# Varying a minibinder against a Roadblock/LAMTOR2 protein

The target is a Roadblock/LAMTOR2 domain-containing protein from Capnocytophaga.

Target sequence: MEQFLNEYVTELYSNVSGAISVSLVSTLDGSILAYKAREGVDNRLASSYQLEIFRNAILSFENTEGLNNKTVDDVSIVYQGQTHLIGLLQSKKILDHIILDDTANVGMAKLLIRKIRTEAEKKSF

Starting binder sequence: ETVLIEIDYTFKDGKDESVVLEVEVDDDGETTVKLFDKDGEEIKDFSDEVKEIMAEVIKKWLEKENN

This is the structural model for those sequences.
């Protein structure tokens, strides 16, 4: 399992152009399950804050009449020239957090991340 | 400062849709939330409860980033 998570994080980091860091966060306790980043970059603490944002997005939709059959797929945050892409894996036990620099094509990044996540979920999640 | 949040969701029938929340917090701590659909059109009749929840979460996040 841990080797599989490291391979998944490395695949995300290596294939998504403009990736600064990739974190996998446990939804149970906010711990970092796997991490890959550019040299000298450590965004692991920031990833725990992103879990709270994603949980509240889900709660907001579940509490809104007419939206309770909808699933939140991703949350994107643009802040200080960086883009944070936050997604919940199908098991709902793992949250991925990808930070992109300002050279990234965010639309293409979202598509590629979904493809890689979906394939990983077929294998082990 | 302005924080842009995009929430993508899928309906039971498989449609891809997104809602983009634009959260702006001014120097006085006043928060403005606007929502836009996938075509960039503002959704003016969206739930005030959802806007308020997301505004509070973003304010807490910004406070932690500054501390």
């Amino acid at each position: 399992m841990e080797q599989f998570l490291n391979e998944y994080v490395t695949e995300l980091y290596s294939n998504v152009s403009g990736a600064i860091s990739v974190s996998l966060v446990s939804t149970l306790d906010g711990s970092i399950l796997a991490y890959k980043a550019r040299e000298g970059v450590d965004n692991r603490l920031a990833s725990s804050y992103q879990l709270e944002i994603f949980r509240n997005a889900i709660l907001s939709f579940e509490n809104t009449e007419g939206l309770n059959n909808k699933t939140v797929d991703d949350v994107s945050i643009v802040y200080q020239g960086q883009t944070h892409l936050i997604g919940l894996l199908q098991s709902k036990k793992i949250l991925d957090h990808i930070i992109l620099d300002d050279t990234a094509n965010v639309g293409m990044a979202k598509l590629l991340i979904r493809k890689i996540r979906t394939e990983a979920e077929k294998k082990s999640f | 400062e302005t924080v842009l949040i995009e929430i993508d969701y899928t309906f039971k029938d498989g449609k891809d849709e997104s809602v983009v929340l634009e959260v702006e917090v001014d120097d006085d701590g006043e928060t403005t939330v606007k929502l836009f659909d996938k075509d960039g059109e503002e959704i003016k009749d969206f739930s005030d409860e959802v806007k308020e929840i997301m505004a509070e979460v973003i304010k807490k996040w910004l406070e932690k980033e500054n501390n």

All structures and binding outcomes here are computed predictions, with no measurements behind them.

## Round 1: I7V, Y9F and K12D

Do I7V, Y9F and K12D cost the binder anything? No, predicted binding holds, and the starting design remains the parent, the best design so far.

On the binder's first strand, the shorter V7 keeps target F61 and V72 but loses A57, while F9 keeps target K70 and trades F61 for L67. In the following loop, D12 moves closer to target N69. Both strand replacements preserve hydrophobic character, which may be why they are tolerated.

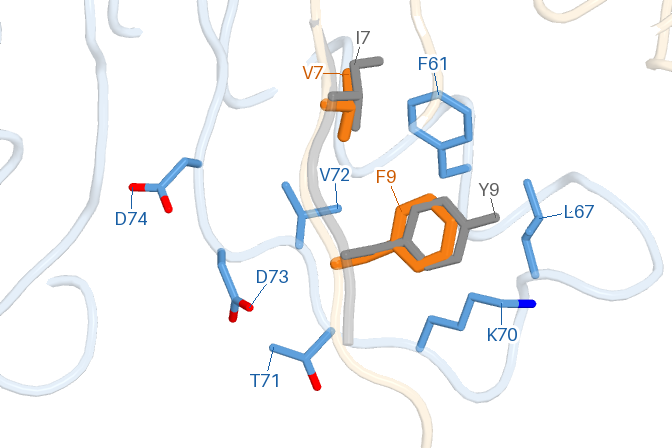
Y9F and I7V near target F61, L67, K70 and V72, with old side chains gray, new ones orange and target residues blue. Throughout, dashed lines are the polar contacts of just the one model drawn; a bond that most other predictions lack is treated as absent in the text.

## Round 2: V50L and L62E

Should the variant with V50L and L62E bind worse than the parent? Yes, it is predicted to.

In the parent's helix, V50 rests on target S60 and L62 on target Y79. The variant cannot be placed reliably. Extra bulk at 50 or a charge beside the aromatic ring could be responsible.

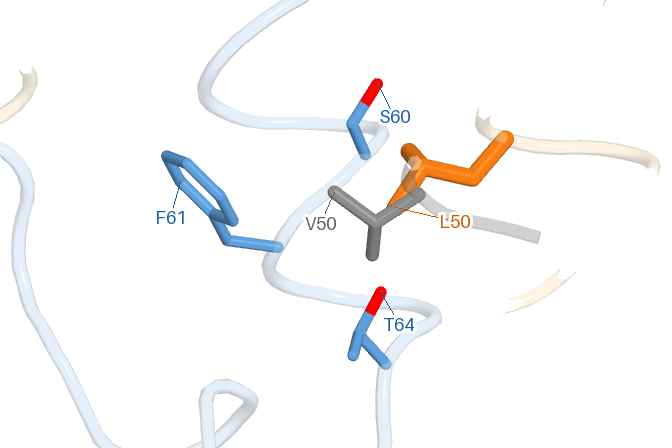
V50L beside target S60, F61 and T64.

## Round 3: Y9E, K12E and V57E

Do Y9E, K12E and V57E improve binding? No, predicted binding falls.

Binder Y9 ordinarily lies against target F61 and K70, K12 grazes target N69, and V57 meets target I53. No dependable pose emerges, but glutamates at 9 and 57 would put charges against nonpolar side chains, a poor exchange for contact with water.

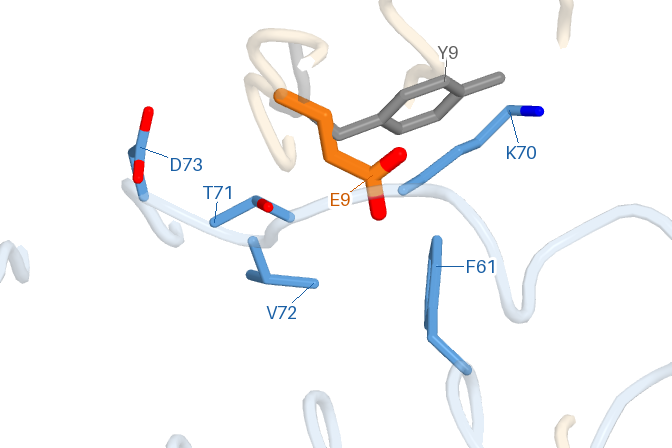
Y9E near target F61, K70 and V72.

## Round 4: L4P and D16H

Which binds more strongly, the parent or the variant with L4P and D16H? The parent, by prediction.

Binder L4 makes a backbone hydrogen bond with target V78, while D16, on the second strand, only brushes target R114. The variant's placement is uncertain. Proline lacks a backbone NH and fits strands poorly, so it may disrupt the pairing between the proteins.

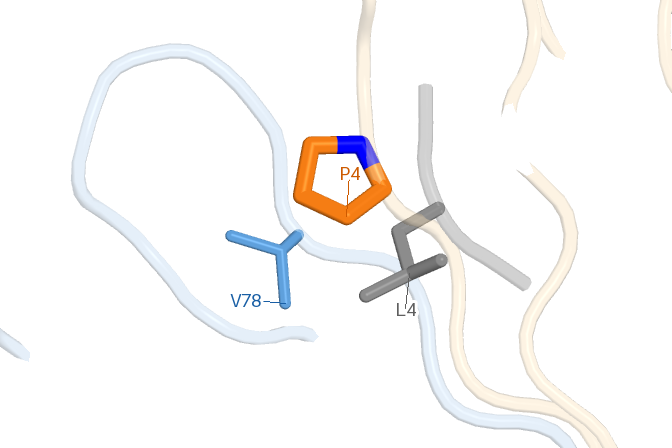
L4P by target V78, with the variant laid onto the parent's pose.

## Round 5: I7Y and F46Y

Will the target be held less tightly after I7Y and F46Y? Yes, far less tightly in the prediction.

Binder I7 fits among target A57, F61 and V72, whereas F46, in a binder loop, has no consistent partner. Tyrosine may be too large and polar for the space at 7, though there is no trustworthy pose to confirm it.

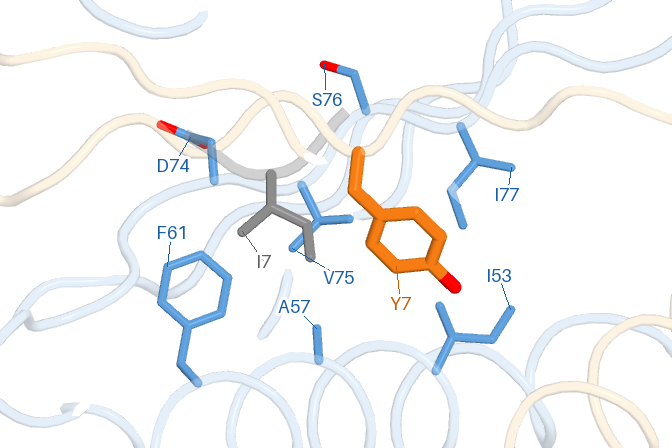
I7Y among target I53, A57, F61 and V75.

## Round 6: I53K

What happens to binding with I53K? Very little is predicted to change, and the parent stays.

Binder I53 leans on target N56; the lysine only skims N56 and L59. The position probably lies at the rim of the interface, where a charged tip can stay in water.

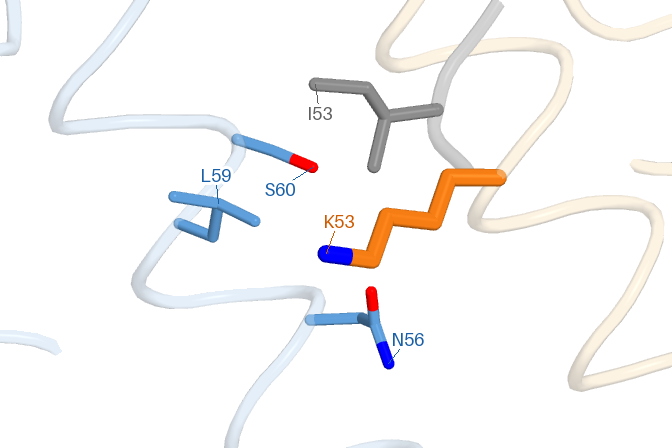
I53K beside target N56, L59 and S60.

## Round 7: E1W, E6Q and W61Q

Is there a price for E1W, E6Q and W61Q? Yes, a large loss of predicted binding.

In the parent, E1 hydrogen-bonds to target Y79, and E6 pairs with the backbone of target S76 and forms a salt bridge with K110. Binder W61 nestles among target Y49, I53, I77 and Y79. The variant has no reliable pose. Glutamine is unlikely to fill the tryptophan's space, but the other replacements may contribute too.

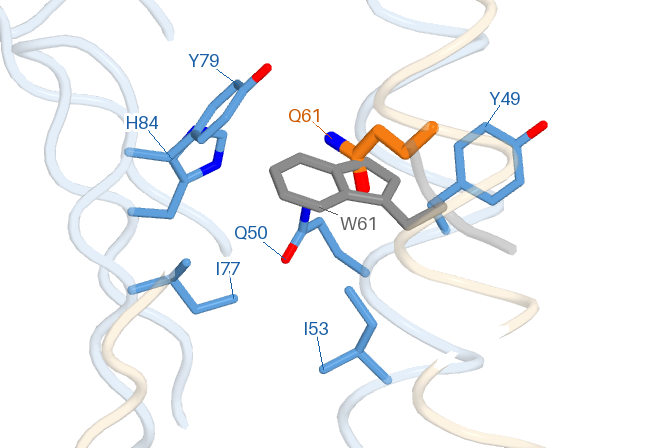
W61Q among target Y49, I53, I77 and Y79.

## Round 8: K12D, I53K and K64D

Should we expect weaker binding from K12D, I53K and K64D? No, it is predicted to be stronger, and all three enter the new parent.

Binder K64 lies against target Y49; D64 keeps that contact, adds a hydrogen bond to it and reaches target L45. Binder D12 drifts from target N69, and K53 only grazes target N56. Since K12D and I53K appeared in neutral rounds, D64 is the likeliest contributor, though this round does not isolate it.

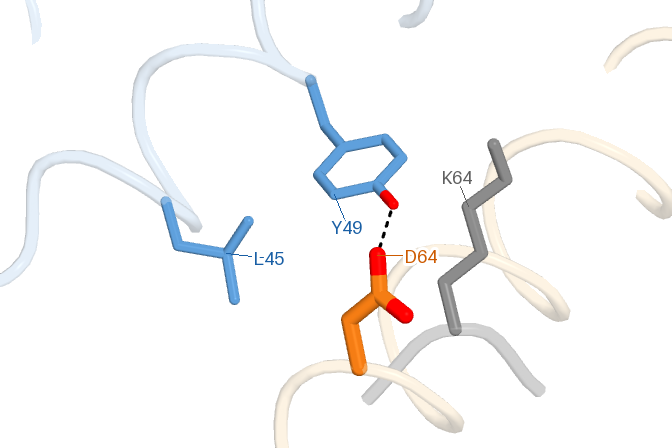
K64D beside target L45 and Y49.

## Round 9: D64I

Does D64I make the binder grip better? No, predicted binding stays about the same, so D64 is kept.

Isoleucine gives up the hydrogen bond to target Y49 but touches A46 as well as L45 and Y49. Elsewhere, binder W61 loses target A46, and binder N66 gains a hydrogen bond to target Y79. Nonpolar packing may compensate for the lost bond.

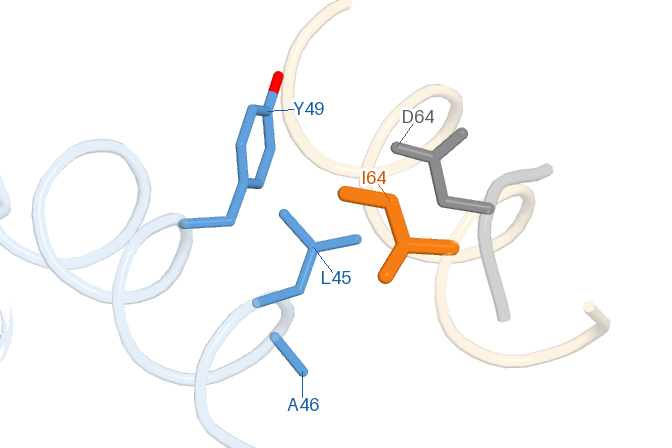
D64I against target L45, A46 and Y49.

## Round 10: D16E, K53H and I58F

How does the variant with D16E, K53H and I58F rank against the parent? The parent is predicted to bind more strongly.

Binder E16 exchanges a like-charge approach to target D73 for a salt bridge with R114, and H53 still skims target N56. At binder 58, the contact shifts from target I53 to I77. Binder V50, M54 and W61 lose target N63, I53 and A46 respectively, so the larger ring may be unseating the helix.

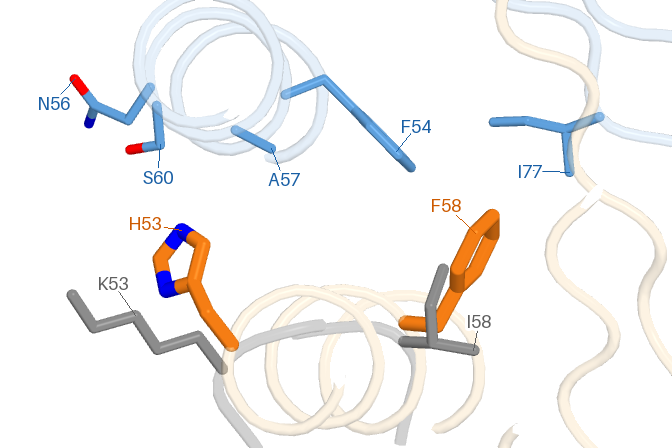
I58F and K53H near target N56, A57 and I77, with the parent laid onto the new pose.

## Round 11: V3L, L62G and D64K

Will V3L, L62G and D64K loosen the binder's hold? Yes, the computed binding is weaker.

Binder L3 meets target Y79 as valine did, but G62, with no side chain, hardly reaches that ring. Binder K64 still touches target Y49, without the hydrogen bond or the L45 contact. The two helix replacements are the more plausible causes.

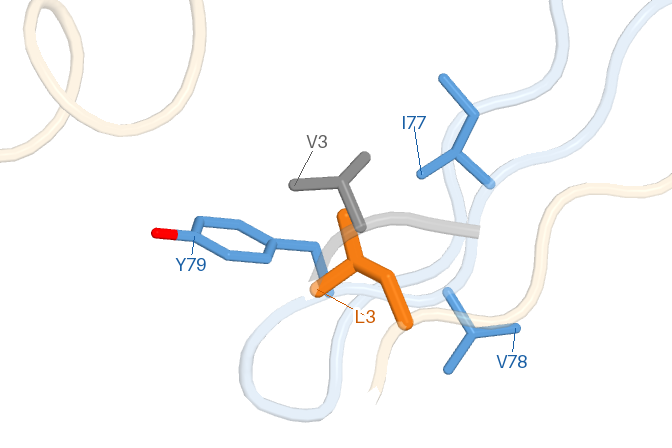
V3L beside target I77, V78 and Y79.

## Round 12: L62V

What does L62V do to binding? The prediction improves, and this variant becomes the parent.

Valine rests on target Y79 just as leucine did, and binder E65 now joins it, while binder I7 and V19 lose target V75 and F61 respectively. A compact hydrophobic side chain may let the helix settle against the ring, though the contacts alone do not establish why.

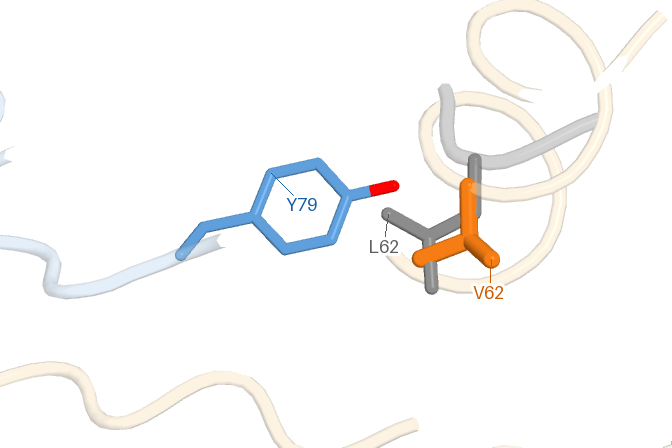
L62V against target Y79.

## Round 13: L4K and V50A

Do L4K and V50A sacrifice any binding? No, they bring a predicted gain, and both are carried forward.

Binder K4 retains the backbone bond to target V78, and A50 still meets target L59 and S60. Binder K53 gains a backbone hydrogen bond to target N56, and V19 reaches target F61 and L67, although binder E1, T10 and F11 give up interactions. The smaller alanine may let the helix sit closer.

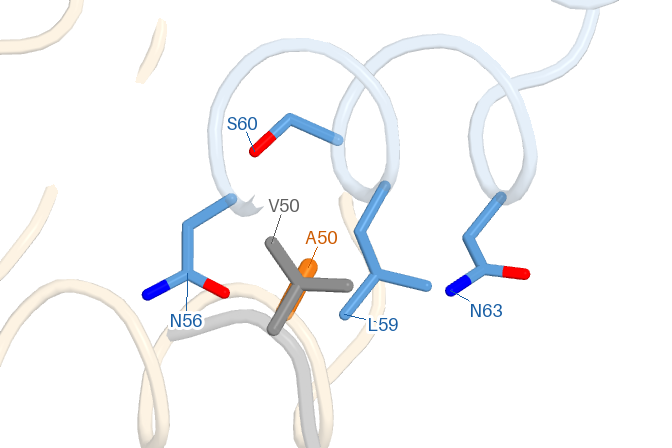
V50A near target N56, L59, S60 and N63.

## Round 14: D64A

Should D64A bind worse than the parent? Yes, that is the prediction.

Alanine still touches target Y49 but loses both the hydrogen bond to it and the contact with L45. Other contacts shift in both directions. As a lone replacement, this suggests that the aspartate does useful work that a methyl group cannot.

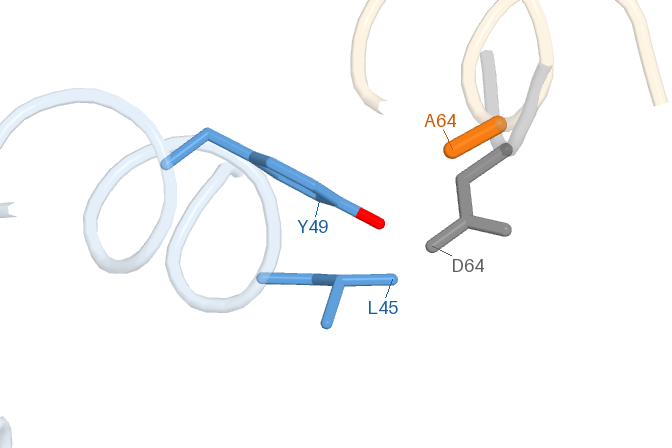
D64A beside target L45 and Y49.

## Round 15: D64E

Does D64E strengthen binding? No, predicted binding drops sharply.

Glutamate keeps the charge and the packing against target L45 and Y49, but the hydrogen bond to Y49 disappears, as does one between binder E1 and target Q80. An extra methylene may misplace the carboxylate. The contacts do not explain why the loss is larger than with alanine.

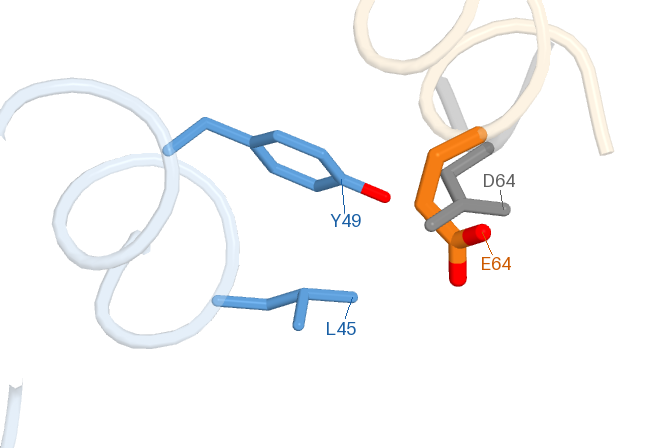
D64E beside target L45 and Y49.

## Round 16: I5V, I7A and D16E

Which holds the target better, the variant with I5V, I7A and D16E or the parent? The parent, by a wide predicted margin.

Binder V5 keeps target I77, but A7 retains only target F61, losing A57 and V72. Binder E16 leaves both target D73 and the salt bridge with R114, and binder E6 loses its bridge to target K110. An underfilled hydrophobic space at 7 and the missing charge pairs could both matter.

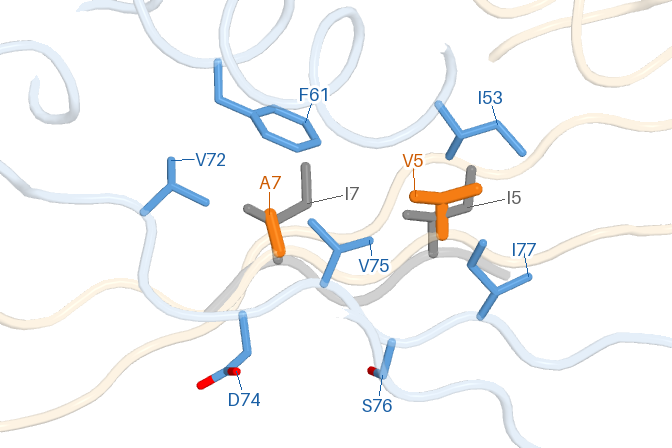
I7A and I5V near target F61, V72 and I77.

## Round 17: L35M and A50V

Is the target bound less tightly after L35M and A50V? Yes, modelled binding weakens.

On the binder's third strand, L35 brushes target T64 and L67, and M35 only L67. Binder V50 adds target N63 to L59 and S60, yet binder K53 loses its backbone bond to target N56 and its contact with L59. This fits the idea that bulk at 50 props the helix away.

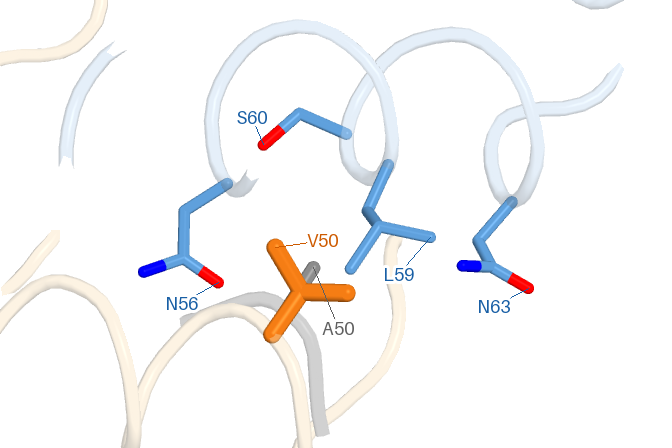
A50V near target N56, L59, S60 and N63.

## Round 18: K4L, F11G and L35M

What happens if we go with K4L, F11G and L35M? Predicted binding improves, and all three are kept.

The restored binder L4 keeps the backbone bond to target V78. Binder F11 has no stable partner in the parent, while G11 lightly touches target K70, and M35 grazes target S60, T64 and L67. These faint contacts do not explain the gain, and no single replacement can take the credit.

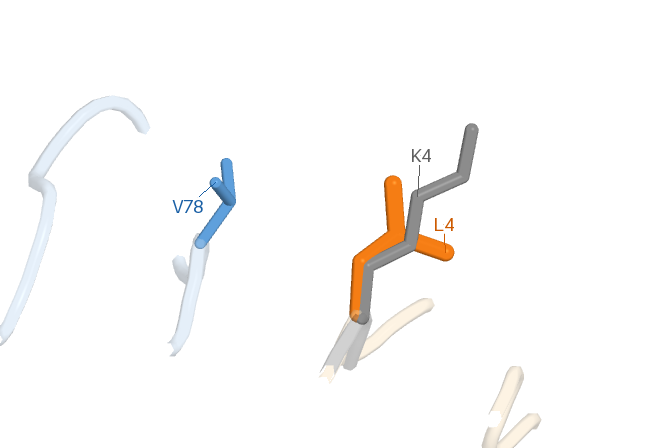
K4L beside target V78.

## The best design

The round 18 variant ranks highest and is predicted to bind far better than the start, with a confidently modelled interface. Its net replacements are F11G, K12D, L35M, V50A, I53K, L62V and K64D.

Final sequence: ETVLIEIDYTGDDGKDESVVLEVEVDDDGETTVKMFDKDGEEIKDFSDEAKEKMAEVIKKWVEDENN

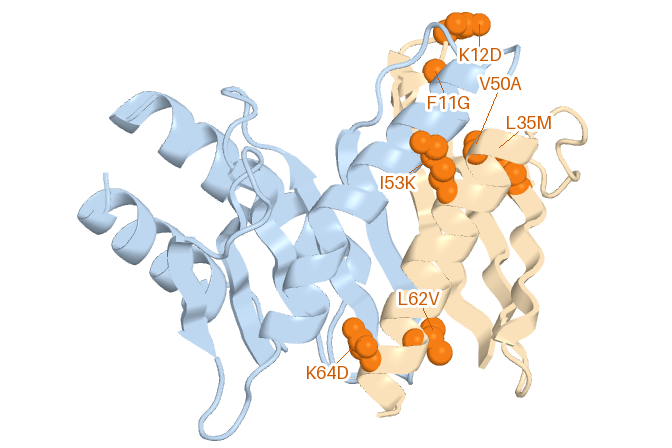
The whole final complex, with the target pale blue, the binder pale orange and side chains that differ from the start as orange spheres.

## What this target wants from a binder

The predictions favor a strand and a helix working together. The binder's first strand pairs through the backbones of L4, E6 and D8 with target V78, S76, D74 and D73. Position 4 accepts leucine or lysine, while proline is best avoided. Position 7 appears to need a medium, branched hydrophobic residue against target F61 and V72, and position 9 an aromatic one, though both were only changed alongside other positions. Acidic binder residues at 6, 8, 12 and 16 form salt bridges with target K110, K70 and R114.

On the helix, the favored designs keep W61 among target Y49, I53, I77 and Y79, with binder M54, V57 and I58 covering target I53. Variants that put a charge at 57, a ring at 58 or glutamine at 61 all rank lower, again in combination with other replacements. Binder position 50 seems to suit a small side chain, and 53 tolerates lysine.

The cleanest evidence comes from single replacements at binder 62 and 64. Valine is favored over leucine against target Y79. Beside target L45 and Y49, the predictions favor either a hydrogen-bonding aspartate or a well-packed isoleucine, and they disfavor alanine and especially glutamate.